# Nanobody substitutions against a Peptococcaceae SPOR domain protein

Target, a SPOR domain-containing protein from a Peptococcaceae bacterium: MADWINGPCFYVSCVDGDKFVLLAGPFRTHQEALDLVDKAAKLACKLDRKAAFYSFGTVKMADGHKQGILNKYLGV

Starting nanobody: EVKLVESGGGLVQPGGSLRLSCAASGSISSLAIVGWYRQTPGKQRDLVADIIITGDTAYGDSVKGRFTISRDNTKNTVYLQMNSLKPEDTAVYYCYGFSFSRGPYWGQGTQVTVSS

Modelled complex:
């Protein structure tokens, strides 16, 4: 089942220089994304040792047609 | 960079089994996620199964219990064991991988046909 949102939404993201990855989402509220930042960051660090140097946070997007790459493994 | 090549597709009768292999040209351990998607004509690619570097797996609802994904880092290969095949499993099966440094990688696909 595709869990997409038509309209503004939030994701957990990570940034390394110019590289930008949507880790989890879409979520309808900012708080939903915020609540998963730590869990998503910990998982990313298990998957890539360089992730300790990435910036993890949230981002507001115009729509939620993309799925976060780690959704299945974060229970979302 | 990593190049992914599938093998093991073919024609099989309903109830039969196939084992797909995906060989990586670079180190498969550099891919945070590796797995399999499938596509029928006119439809989007659907998740079949994937496995992350920690060993955790995820399966599409229609294949859970029948298909098993595994990876062998020493052989630089990911496998999809497909049991109890149904005509609905007929599709092109794509190996895929994801790295944080480059994003997604896709194989060229291998045809699986389940027919009497």
């Amino acid at each position: 089942m595709a869990d997409w949102i038509n309209g503004p939404c939030f994701y957990v993201s990570c940034v390394d220089g110019d590289k930008f990855v949507l880790l989890a989402g879409p979520f309808r509220t900012h708080q939903e994304a915020l609540d998963l930042v730590d869990k998503a960051a910990k998982l990313a660090c298990k998957l890539d040792r360089k992730a300790a140097f990435y910036s993890f946070g949230t981002v507001k997007m115009a729509d939620g047609h993309k799925q976060g790459i780690l959704n299945k493994y974060l229970g979302v | 960079e990593v190049k992914l090549v599938e093998s093991g597709g073919g024609l099989v009768q309903p109830g039969g089994s196939l084992r797909l292999s995906c060989a990586a040209s670079g180190s498969i351990s550099s891919l945070a996620i590796v797995g399999w998607y499938r596509q029928t004509p006119g439809k989007q690619r659907d998740l079949v199964a994937d496995i992350i570097i920690t060993g955790d797996t995820a399966y599409g609802d229609s294949v859970k219990g029948r298909f098993t994904i595994s990876r062998d880092n020493t052989k630089n290969t990911v496998y999809l064991q497909m049991n109890s095949l149904k005509p609905e499993d007929t599709a092109v099966y794509y190996c895929y991988g994801f790295s944080f440094s480059r994003g997604p990688y896709w194989g060229q696909g291998t045809q699986v046909t389940v027919s009497s």

The target site included helical Leu43, Ala44, Lys46, Leu47, Lys72 and Tyr73, strand residues Cys14, Lys19, Val21 and Leu23, and loop residues Asp48, Tyr54, Ile69 and Leu70. All structures and binding effects here were computed, so read them as predictions, not measurements.

Numbering is sequential along each chain, not an antibody scheme. Substitutions always refer to the nanobody, and "the template" means the best design up to that point.

## The Lys46/Leu47 helix and its surroundings

When T54I/F98W was introduced into the starting nanobody, predicted binding improved. In CDR2, Thr54 had packed against target Lys46, whereas Ile54 also reached target Leu47. In CDR3, Trp98 kept the contact with target Ile69 and added Val21. Both substitutions plausibly buried more hydrophobic surface, though neither was tested alone. This candidate became the template.

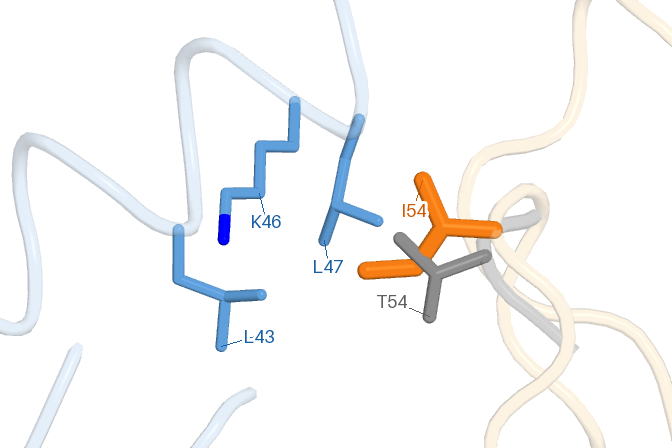
T54I beside target Leu43, Lys46 and Leu47, with the old side chain gray, the new one orange and target residues blue. Each close-up shows one of several predicted models, with close polar atoms joined by dashes; the text follows the consensus of the predictions, so the two can differ.

I54P/T57Y/F100T appeared to impair predicted binding severely, and no reliable pose emerged. In the template, CDR3's Phe100 sat against target Ala44, Leu47, Asp48 and Tyr54, a pocket that small, polar threonine would probably underfill. Proline may also have strained CDR2, while Thr57 had only grazed target Tyr73.

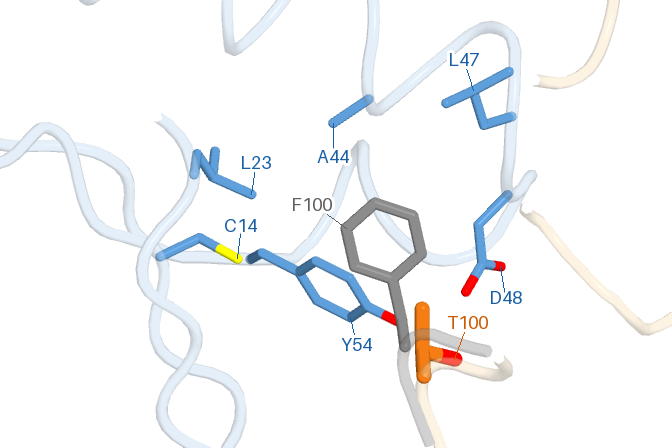
F100T laid onto the earlier pose, among target Cys14, Leu23, Ala44, Leu47, Asp48 and Tyr54.

A32L/I54V/D56V earned a steep downgrade in predicted affinity, with no dependable binding geometry. CDR1's Ala32 had rested on target Leu47, where leucine may have been too bulky. Valine also shortened the side chain facing target Lys46 and Leu47, and replaced Asp56, which had lain against target Tyr73.

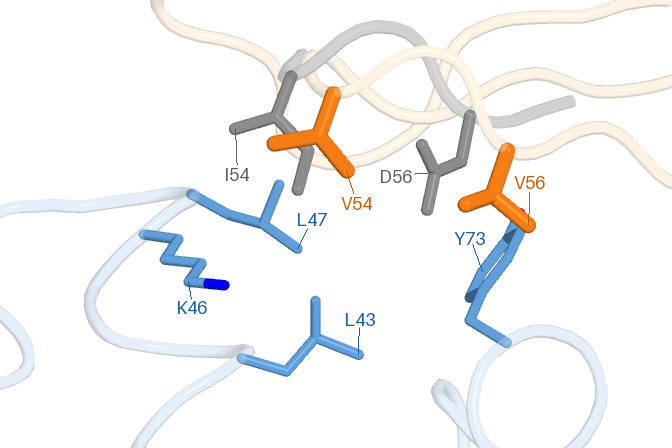
I54V and D56V near target Leu43, Lys46, Leu47 and Tyr73.

In silico, the affinity of I54D/S101R declined relative to the template. Asp54 only brushed target Leu43, Lys46 and Leu47, giving up isoleucine's packing without forming a salt bridge to the lysine. Arg101 did form one with target Asp16, where Ser101 had merely skimmed Lys19, but that apparently could not compensate.

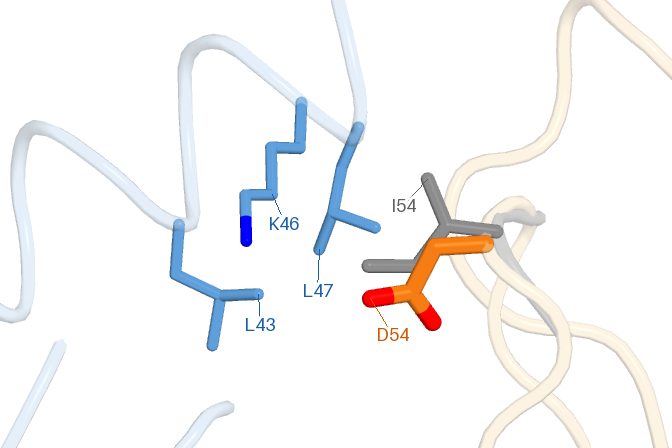
I54D beside target Leu43, Lys46 and Leu47.

Carrying A32V/I52V/F100Y, the modeled complex looked much less stable, and its pose was uncertain. Binder Ala32, Ile52 and Phe100 had all touched target Leu47, with Ile52 also meeting Tyr73. Adding a branch, trimming a carbon and adding a hydroxyl around one leucine may together have spoiled the fit.

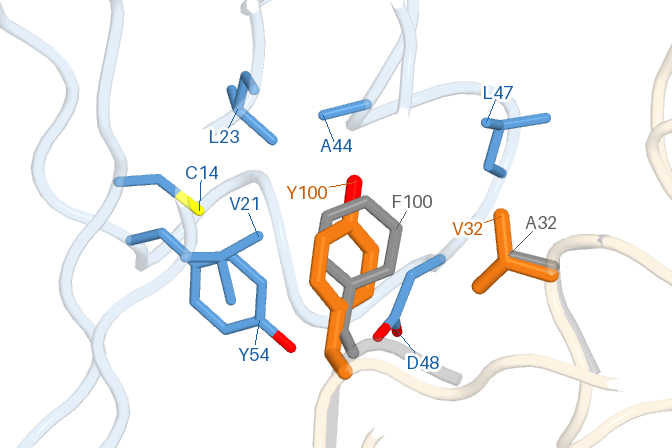
F100Y and A32V laid onto the earlier pose, near target Val21, Ala44, Leu47, Asp48 and Tyr54.

With A32S/I54P in the template, predicted binding weakened sharply. Ser32 traded packing on target Leu47 for a hydrogen bond to its backbone, and Pro54 held no lasting contact. Binder Asp50 gained packing against target Lys72 but lost its backbone hydrogen bond to Tyr73, and binder Ile53 came off target Leu47. That spread suggested proline had disturbed CDR2 more widely.

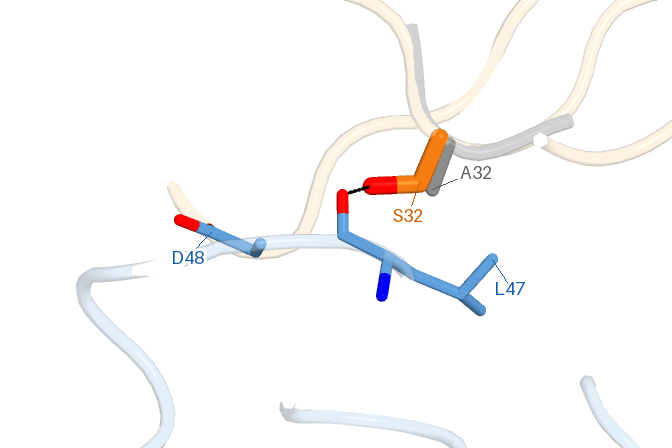
A32S beside target Leu47 and Asp48.

I54K/D56S/S101K was predicted to damage binding badly and yielded no trustworthy pose. Lysine replaced the isoleucine packed on target Lys46 and Leu47, while serine shortened the residue against Tyr73. Lys54 and Lys101 may also have been repelled by target Lys46 and Lys19, respectively.

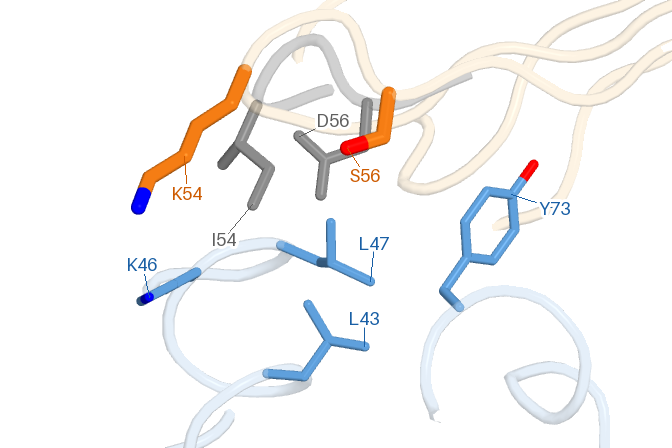
I54K and D56S near target Leu43, Lys46, Leu47 and Tyr73.

## CDR3 near Ile69 and Lys19

For Y96D/S101L, the affinity prediction was far lower, and the nanobody could not be placed with confidence. Tyr96 and Ser101 had only grazed target Ile69 and Lys19, respectively, so direct contacts explained little. Swapping an aromatic ring for a charge at the base of CDR3 might have unsettled the loop.

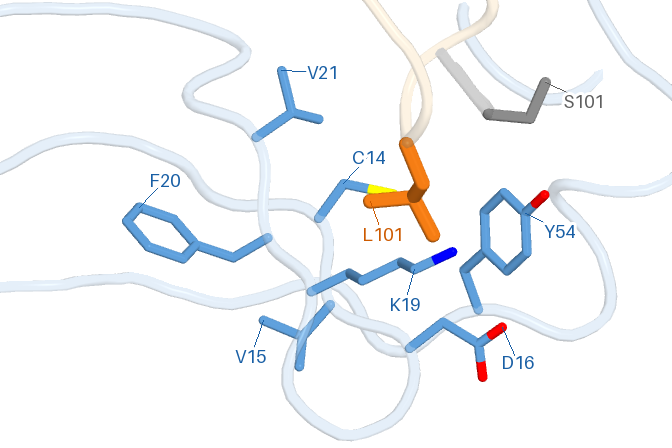
S101L near target Cys14, Asp16, Lys19, Val21 and Tyr54.

## CDR2 between Leu47 and Tyr73

The computed affinity of I51V/I53F fell below the template's. Val51 still just brushed target Tyr73, and Phe53 packed on target Leu47 as isoleucine had. The contacts did not explain the decline, but the larger ring gained no new partner.

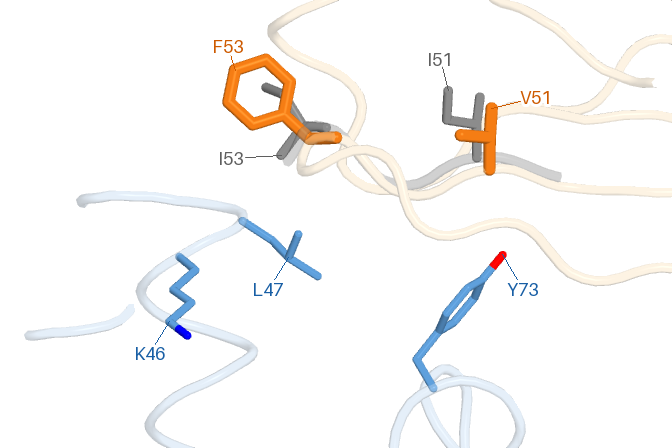
I53F and I51V near target Lys46, Leu47 and Tyr73.

With D50V/I52V/A58F, the predicted complex seemed far less stable and lacked a credible pose. Asp50 had made a salt bridge with target Lys72, plus hydrogen bonds and packing with Tyr73, and valine has no carboxylate for such polar work. Phe58 may have crowded those same target residues, while Val52 offered less bulk between target Leu47 and Tyr73.

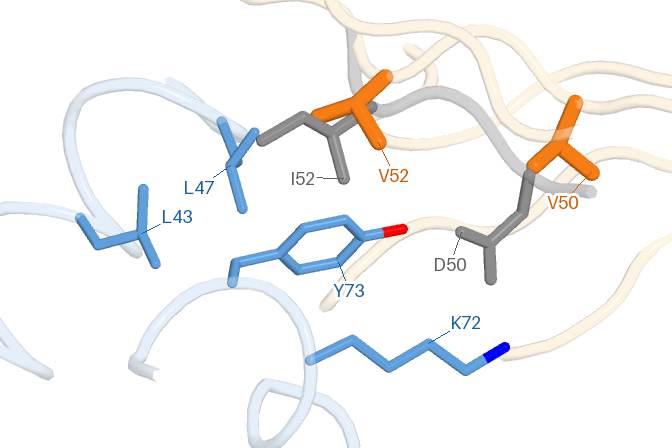
I52V and D50V near target Leu43, Leu47, Lys72 and Tyr73.

Introducing I54V/A58L/F100E greatly weakened predicted binding, leaving the pose unresolved. Glutamate would have put a negative charge in Phe100's largely hydrophobic pocket, next to target Asp48. Leu58 also added bulk against target Lys72 and Tyr73, and Val54 had less reach toward Lys46 and Leu47. Any of these could have contributed.

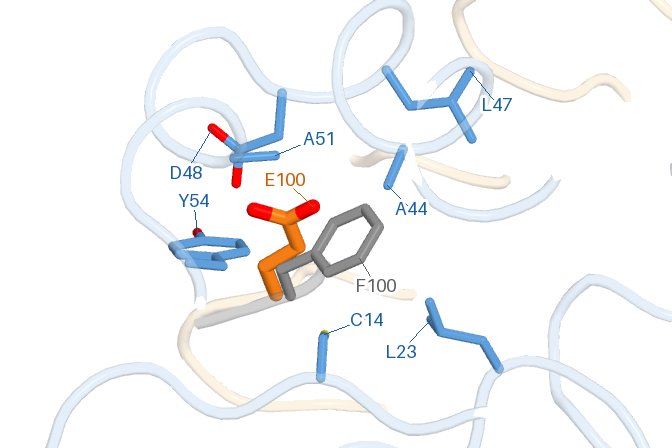
F100E laid onto the earlier pose, among target Leu23, Ala44, Leu47, Asp48, Ala51 and Tyr54.

S30R/I52L appeared to improve predicted binding. Leu52 packed on target Leu47 and Tyr73 just as isoleucine had, and CDR1 position 30 made no sustained contact before or after. Leucine's different branching may have fitted better, but the contacts did not settle the cause. Both substitutions joined the template.

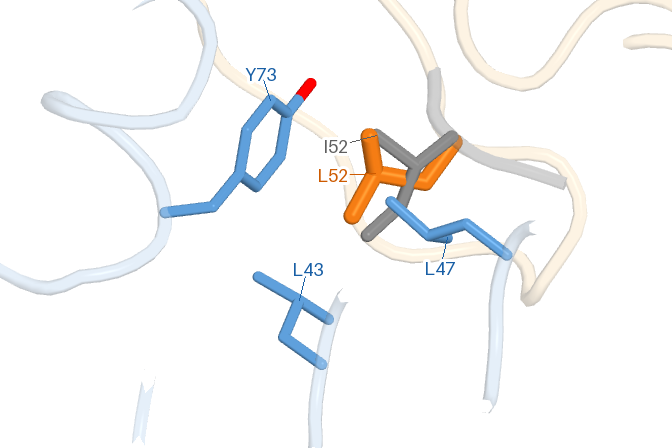
I52L beside target Leu43, Leu47 and Tyr73.

## The pocket beside Ala44 and Asp48

D50I/F100L/S101Q drew a much poorer affinity prediction, with no convincing pose. Isoleucine removed the charge paired with target Lys72, and leucine replaced the ring packed on target Cys14, Ala44, Leu47, Asp48 and Tyr54. Ser101, which had a backbone hydrogen bond to target Lys19 in this template, changed too, so the loss could not be assigned to one position.

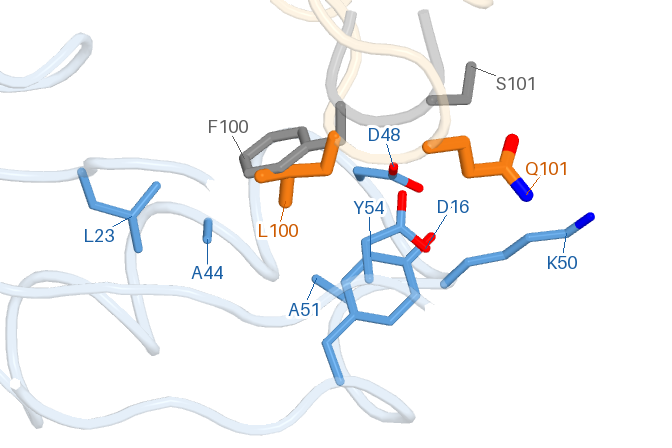
F100L and S101Q near target Asp16, Leu23, Ala44, Asp48 and Tyr54.

In silico, T57Q/F100Y/S101N fell far short of the template's affinity. Tyr100 kept target Ala44, Asp48 and Tyr54 but lost Cys14 and Leu47, suggesting that the hydroxyl shifted the ring. Asn101 only skimmed target Lys19, without the backbone hydrogen bond, and position 57 still just grazed target Tyr73.

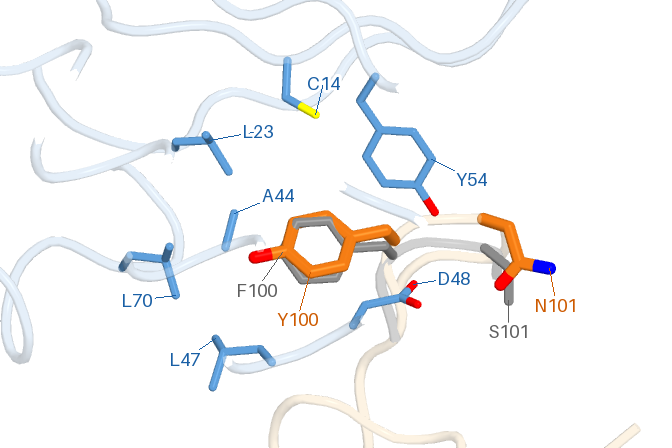
F100Y and S101N near target Cys14, Ala44, Leu47, Asp48 and Tyr54.

## CDR1 and the far end of CDR3

Carrying L31F/V34M/P104E, the modeled complex appeared more stable than the template's. None of these positions, 31 and 34 in CDR1 or 104 in CDR3, held a steady target contact before or after. Any benefit was presumably indirect, perhaps through internal packing or loop shape. All three were carried forward.

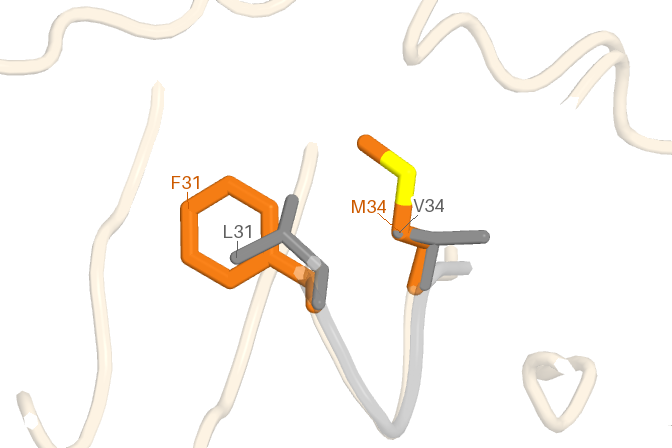
L31F and V34M, with no target residue close enough to be drawn.

## Around Ile69, Lys72 and the Lys46 helix

When D50Y/Y96L was introduced, predicted binding dropped steeply and no pose could be trusted. Bulky, neutral tyrosine could not reproduce Asp50's salt bridge to target Lys72 and probably disrupted the hydrogen bonds to Tyr73. Tyr96 had only light contact with target Ile69, though it may have supported CDR3.

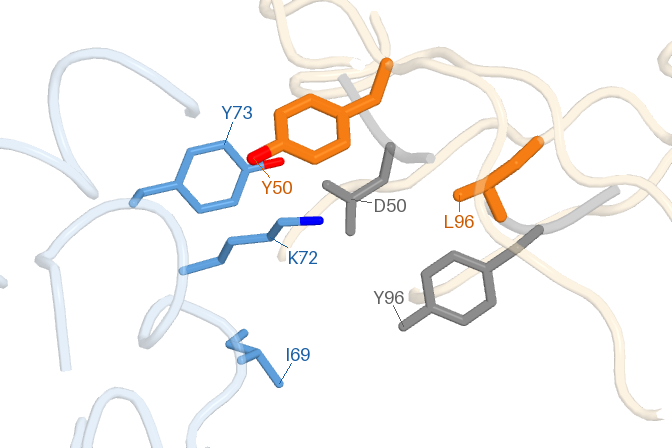
D50Y and Y96L near target Ile69, Lys72 and Tyr73.

I54T/W98F/S101G was predicted to impair binding heavily. Restored Thr54 kept target Lys46 but lost Leu47. Phe98 still reached target Val21 and Ile69, although binder Ile33 lost its Ile69 contact. Gly101 retained the backbone hydrogen bond to target Lys19 but may have loosened the loop. The result was consistent with the earlier gain from T54I/F98W, without isolating either.

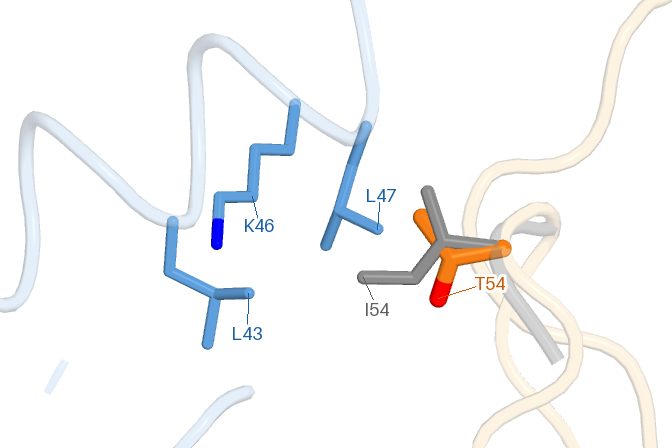
I54T beside target Leu43, Lys46 and Leu47.

## What this target wants from a binder

The best design combined S30R/L31F/V34M/I52L/T54I/F98W/P104E. Its predicted binding was far better than the starting nanobody's, and its interface was modeled with confidence.

Best design: EVKLVESGGGLVQPGGSLRLSCAASGSISRFAIMGWYRQTPGKQRDLVADILIIGDTAYGDSVKGRFTISRDNTKNTVYLQMNSLKPEDTAVYYCYGWSFSRGEYWGQGTQVTVSS

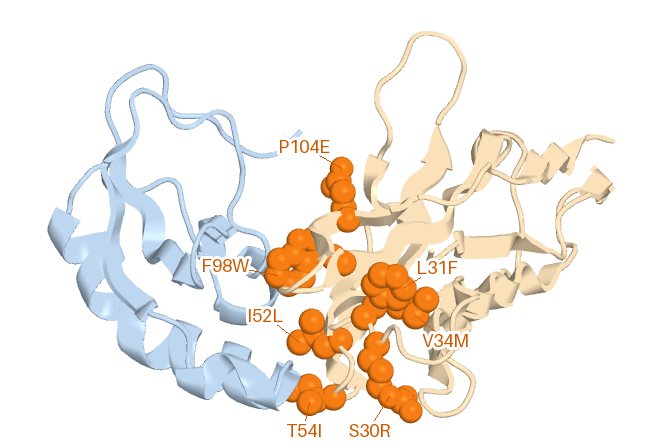
The whole final complex, with the target pale blue, the binder pale orange and side chains differing from the start as orange spheres.

The predictions favored a hydrophobic collar around target Leu47: small Ala32, aliphatic Leu52, Ile53 and Ile54, and Phe100 filling the pocket beside target Ala44, Asp48 and Tyr54. At target Lys72 and Tyr73, they favored Asp50 as the polar anchor, with Asp56 and compact Ala58 alongside and the binder's own framework Leu47 against Lys72. Binder Trp98 and Ile33 covered target Ile69, the tryptophan also reaching Val21, while Ser101 made a backbone hydrogen bond to target Lys19.

On the binder, the predictions argued against removing Asp50's charge, replacing Phe100 even with tyrosine, enlarging Ala32 or Ala58, and putting proline, a charge or a smaller residue at 54. Candidates that replaced Tyr96 or Ser101 also fared worse. Every candidate combined substitutions, so these single-position preferences remain inferences.